Minibinder variants against a fibrinogen C-terminal domain-containing protein

A cysteine at the end of a largely hydrophobic strand is the most distinctive residue of this site, with a methionine in the loop just beyond it and tyrosines nearby. The target is a fibrinogen C-terminal domain-containing protein from Eumetazoa, and the sequence shown may be one domain of it.

Target sequence: MKTPIAIPVYCDMTTDGGGWTVFQRRFDGSQNFILNWADYKVGFGDLYNEFWLGNDFISLLTSEQPQQLRVDLEDFEEGAKYAKYSKFSVAPSHDRYRLHVSGYSGDAGDSLSYQSGSQFSTADADNDSHASHCANVYPGAWWYKGCIKSLLNGEYFPDGTPSKAHTGIYWRDWRGSSYSLKASRMMFKPTTD

The starting design, an 89-residue minibinder: KILITADYPLFYDFSEEEKEIGKKFLKEVLASVEENYLDRIEDEKDRKRLIELYERSKKTNSLKELVEIFGEVNRILLKNIGILMIAIF

Every structure and every shift in binding described here is computed rather than measured.

In the starting model, the binder's second strand pairs with the target's strand: binder L84, I86 and I88 form backbone hydrogen bonds with target V9, I7 and I5, and binder G82 extends the pairing to target C11. The binder's second and fourth helices add side-chain packing. Each candidate is built on, and compared with, the best design so far, called the baseline.

The R40I candidate is predicted to retain the baseline's affinity. The arginine, on the binder's second helix, rests against target Y48. The shorter isoleucine only grazes that ring, while binder I83 picks up a contact with target L47. The positive charge appears dispensable, and the baseline stays as it is.

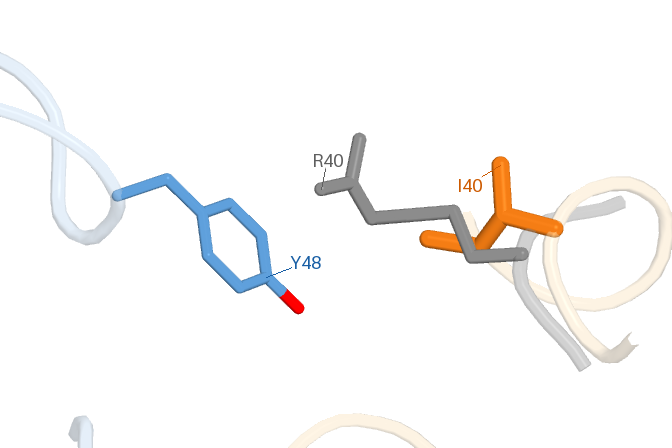
R40I beside target Y48, with the old side chain in gray, the new one in orange and the target in blue. Dashes in these pictures mark polar contacts in a single prediction; some don't hold up in repeat predictions, and the text doesn't count them.

The L78F variant is predicted to bind more weakly than the baseline. From the binder's fourth helix, both leucine and phenylalanine lie against target C11 and M13, but with the ring in place, binder I81 loses its backbone hydrogen bond to target Y48. The extra bulk may nudge this part of the helix out of position. The change is dropped.

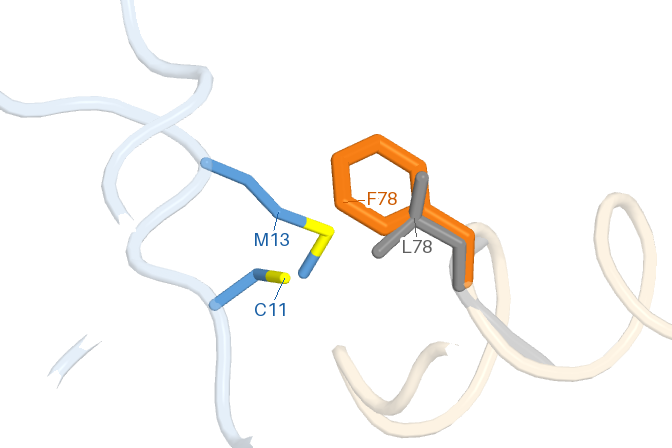
L78F with target C11 and M13.

In predicted binding, F25I+R40V underperforms the baseline and is set aside. Binder F25, on the second helix, spans target P4, I5 and A6, whereas isoleucine reaches only I5, and valine at binder position 40 lets go of target Y48. Binder F89 also loses target P4, although binder I83 gains target P8 and binder I88 gains target F57. Since R40I is tolerated, the missing ring is the likelier cause, but neither change is tested alone.

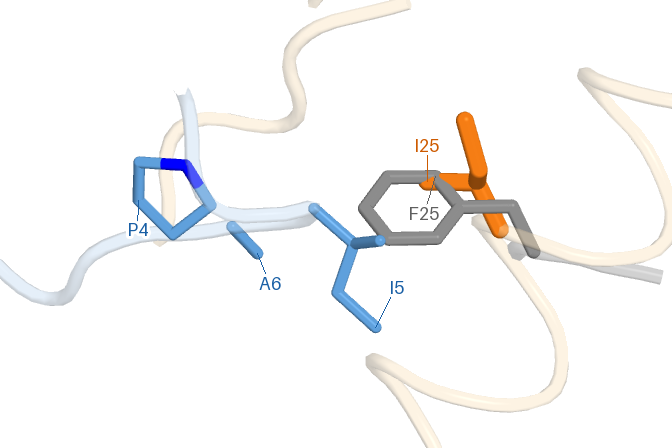
F25I with target P4, I5 and A6.

When Y37L+L78M is introduced, the modelled complex is far weaker, and neither change is kept. In the baseline, binder Y37 on the second helix brushes target P8, and binder L78 covers target C11 and M13. The variant cannot be placed on the target with confidence, so there are no new contacts to interpret, and the loss cannot be assigned to either change.

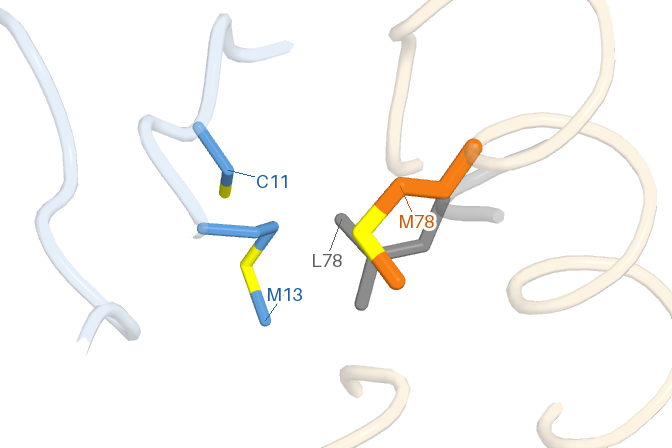
L78M with target C11 and M13.

F25Y is computed to destabilize the complex. The tyrosine keeps the phenylalanine's packing on target P4, I5 and A6 and adds hydrogen bonds to the backbone of the latter two, while binder I83 gains target L47. These contacts do not explain the loss, though stripping water from the hydroxyl may cost more than the new bonds repay. Phenylalanine stays.

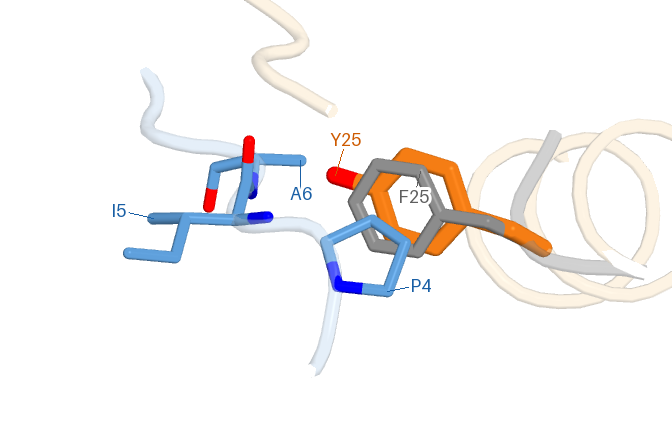
F25Y with target P4, I5 and A6.

With L84Y, predicted affinity falls below the baseline's. This position on the binder's second strand keeps its backbone hydrogen bond to target V9, but the side chain no longer packs against target V9 and C11. A large, polar-tipped ring probably cannot settle where the leucine does, and the change is discarded.

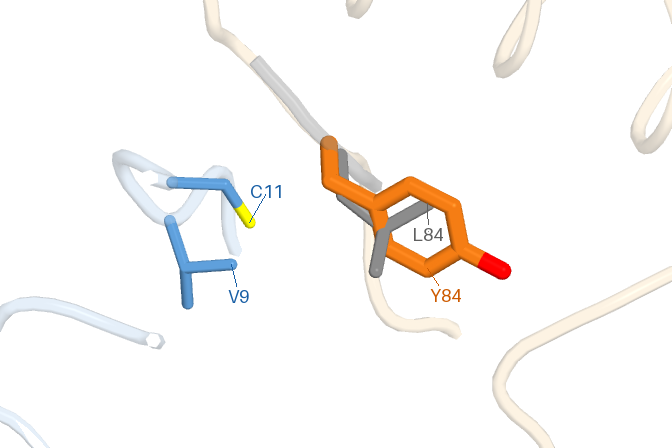
L84Y with target V9 and C11.

The L84I variant is expected to bind on par with the baseline. Isoleucine preserves both the backbone bond to target V9 and the packing on target V9 and C11, and binder M85 gains a contact with target A6. Read alongside L84Y, this suggests that a medium-sized aliphatic side chain matters more than where it branches. Leucine remains in the baseline.

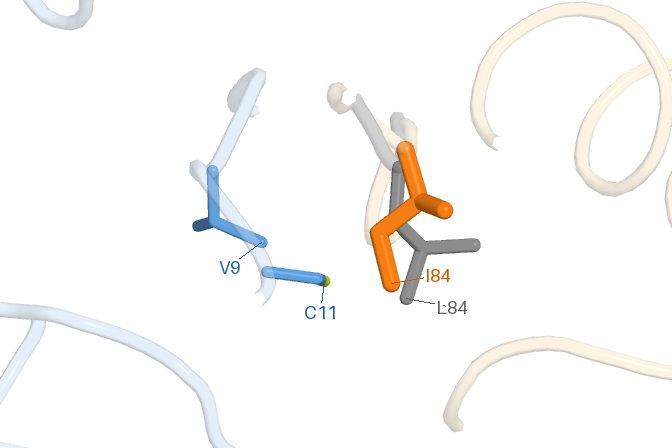
L84I with target V9 and C11.

The G22A variant's modelled binding far outperforms the baseline's. Neither glycine nor alanine at this position on the binder's second helix makes a lasting contact with the target. Elsewhere, binder F14 and E18 now pack against target M1, E18 also forms a hydrogen bond to that residue's backbone, and binder M85 loses target I7. Alanine favors a helix much more than glycine does, so it plausibly steadies the surface presented to the start of the target chain. G22A becomes the baseline.

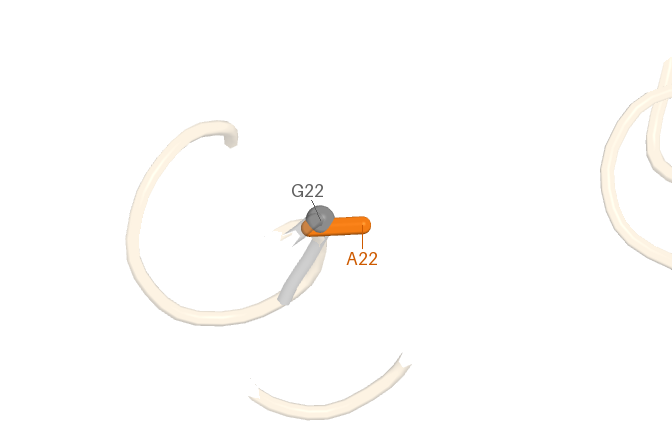
G22A, with no target residue close enough to be drawn.

When I2Q+F89V is introduced, the complex is predicted to be far weaker. Binder I2, on the first strand, leans on target E64, a contact that glutamine does not sustain. Binder F89, ending the second strand, covers target M1 and P4, while valine reaches only M1. The hydrogen bond from binder E18 to target M1 also disappears. Both changes remove hydrophobic surface, so either could be responsible, and neither is carried forward.

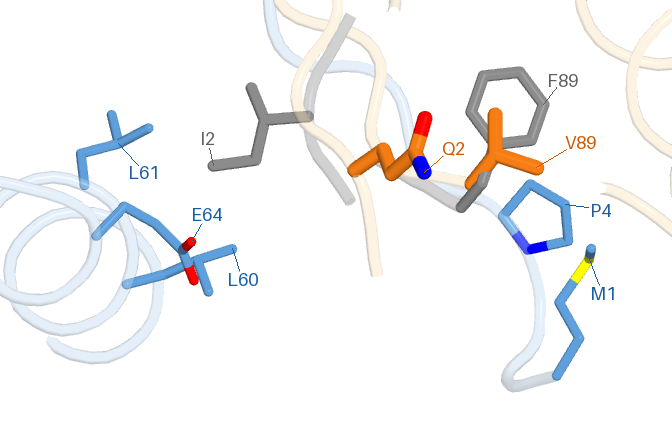
I2Q+F89V with target M1, P4, L60, L61 and E64.

R40K leaves the computed stability of the complex about the same. Lysine lies against target Y48 as arginine does, presumably through its similarly long aliphatic stem, and binder I2 gains target L60. The position again looks tolerant, and the baseline keeps arginine.

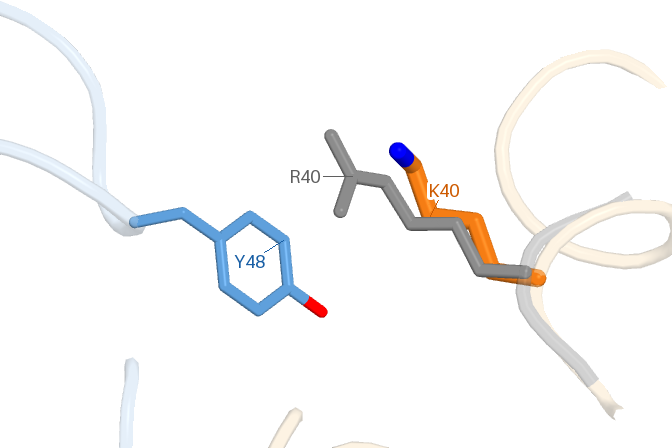
R40K with target Y48.

For I81W, predicted affinity is diminished. Binder I81, on the fourth helix, makes a hydrogen bond from its backbone to target Y48. Tryptophan packs against that tyrosine but loses the bond, while binder I2 gains target L60. L78F loses the same bond, which suggests that it is worth more than added aromatic bulk. Isoleucine is retained.

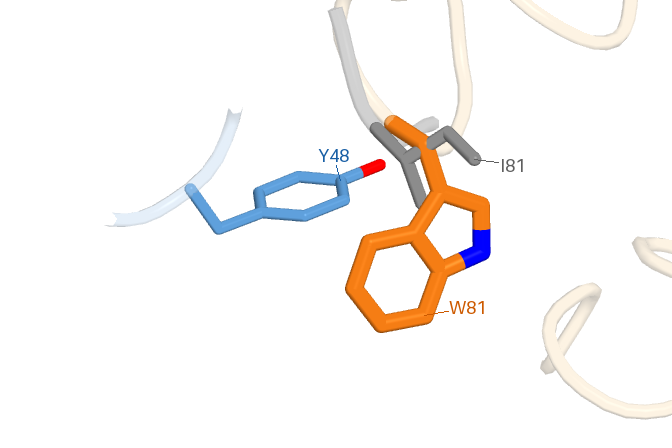
I81W with target Y48.

The I21E variant is expected to bind about as well as the baseline. The isoleucine, on the binder's second helix, touches target M1 and P4. Glutamate keeps only M1, and binder I2 again gains target L60. The position may be exposed enough for the carboxylate to remain in water. The baseline is unchanged.

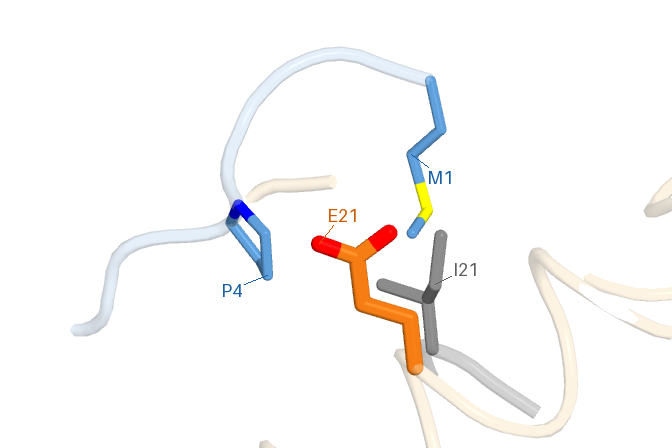
I21E with target M1 and P4.

Computed binding for L78F+M85V falls short of the baseline, so the pair is dropped. Binder position 78 still meets target C11 and M13, and position 85, on the binder's second strand, still meets target P8, so the contacts offer no explanation. L78F alone is unfavorable in the starting design and may be the cause here too, leaving the effect of M85V unknown.

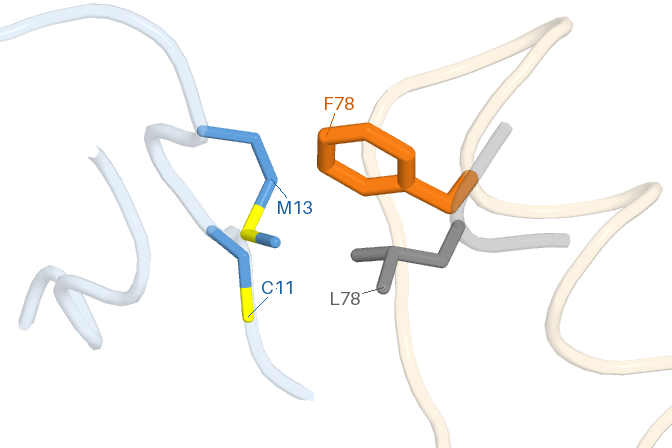
L78F with target C11 and M13.

With I83R in place, the predicted complex is far weaker. Binder I83, on the second strand, nestles among target Y10, L47 and Y48, whereas the arginine variant yields no reliable bound structure. A long, charged side chain is probably a poor match for this aromatic and aliphatic cluster. The change is not adopted.

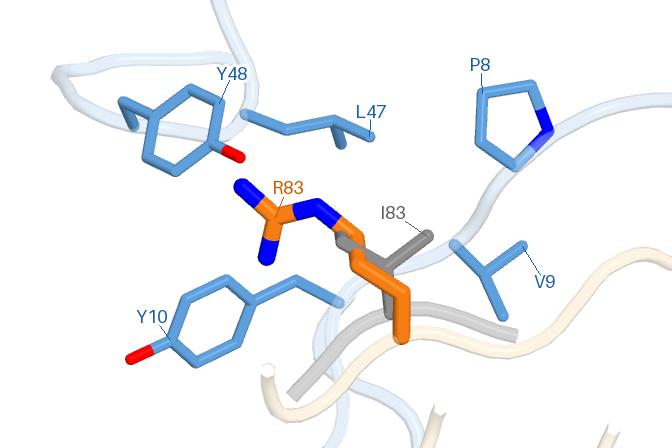
I83R with target P8, V9, Y10, L47 and Y48.

P9S+G82N is predicted to stabilize the complex. In the loop before the binder's second strand, asparagine keeps the glycine's backbone pairing with target C11, adds a further hydrogen bond to that residue's backbone and packs against target Y10. Position 9, on the binder's first helix, has no persistent target contact as proline or serine. Target M1 loses its hydrogen bond from binder E18 and its contact with binder F89. The new contacts point toward G82N, but an indirect effect of P9S cannot be excluded. Both changes enter the baseline.

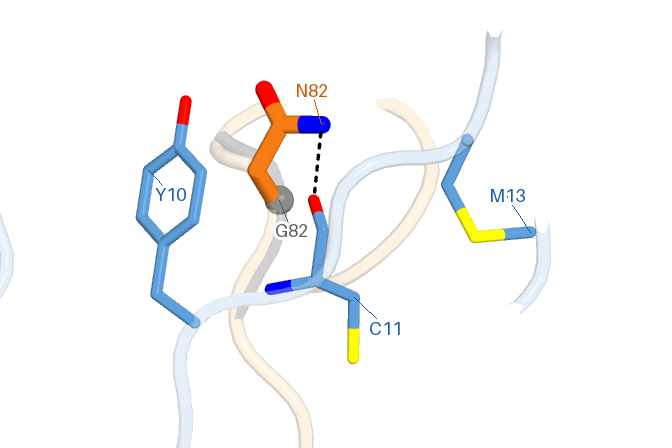
G82N with target Y10, C11 and M13.

The best design overall is the starting design with P9S+G22A+G82N. It is predicted to bind far better than the start, and its interface is modelled with confidence.

Final sequence: KILITADYSLFYDFSEEEKEIAKKFLKEVLASVEENYLDRIEDEKDRKRLIELYERSKKTNSLKELVEIFGEVNRILLKNINILMIAIF

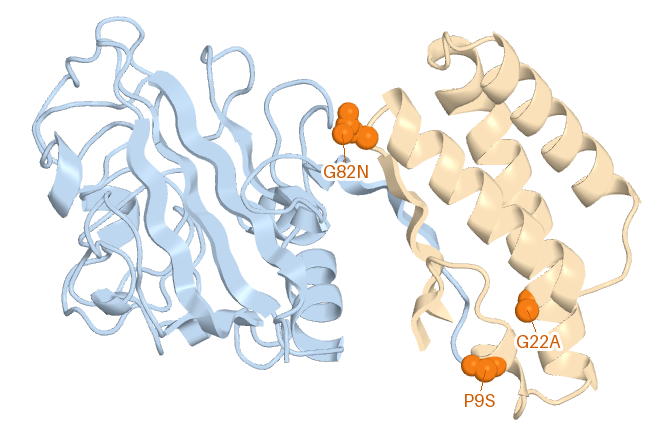
The whole final complex, with the target in pale blue, the binder in pale orange and the side chains of P9S+G22A+G82N as orange spheres.

The predictions favor a binder whose backbone at positions 82, 84, 86 and 88 pairs with the target strand from C11 to I5, with closely fitted hydrophobic side chains around it. On the binder, that means isoleucine at 83 against target Y10, L47 and Y48, leucine or isoleucine at 84, leucine at 78 over target C11 and M13, and phenylalanine at 25 across target P4, I5 and A6. Binder I86 and I88 reach target L61 and L60, though no alternatives are tested. The predictions also favor alanine over glycine at binder position 22, and asparagine at 82 together with serine at 9.

Binder positions 21 and 40 allow some variation, while binder I2, Y37 and F89 are safest kept, on evidence from paired changes only. What the predictions disfavor in the binder is arginine at 83, tyrosine and probably a smaller side chain at 25, and aromatic bulk at 78, 81 or 84, which can cost either the hydrogen bond to target Y48 or the packing along the target strand.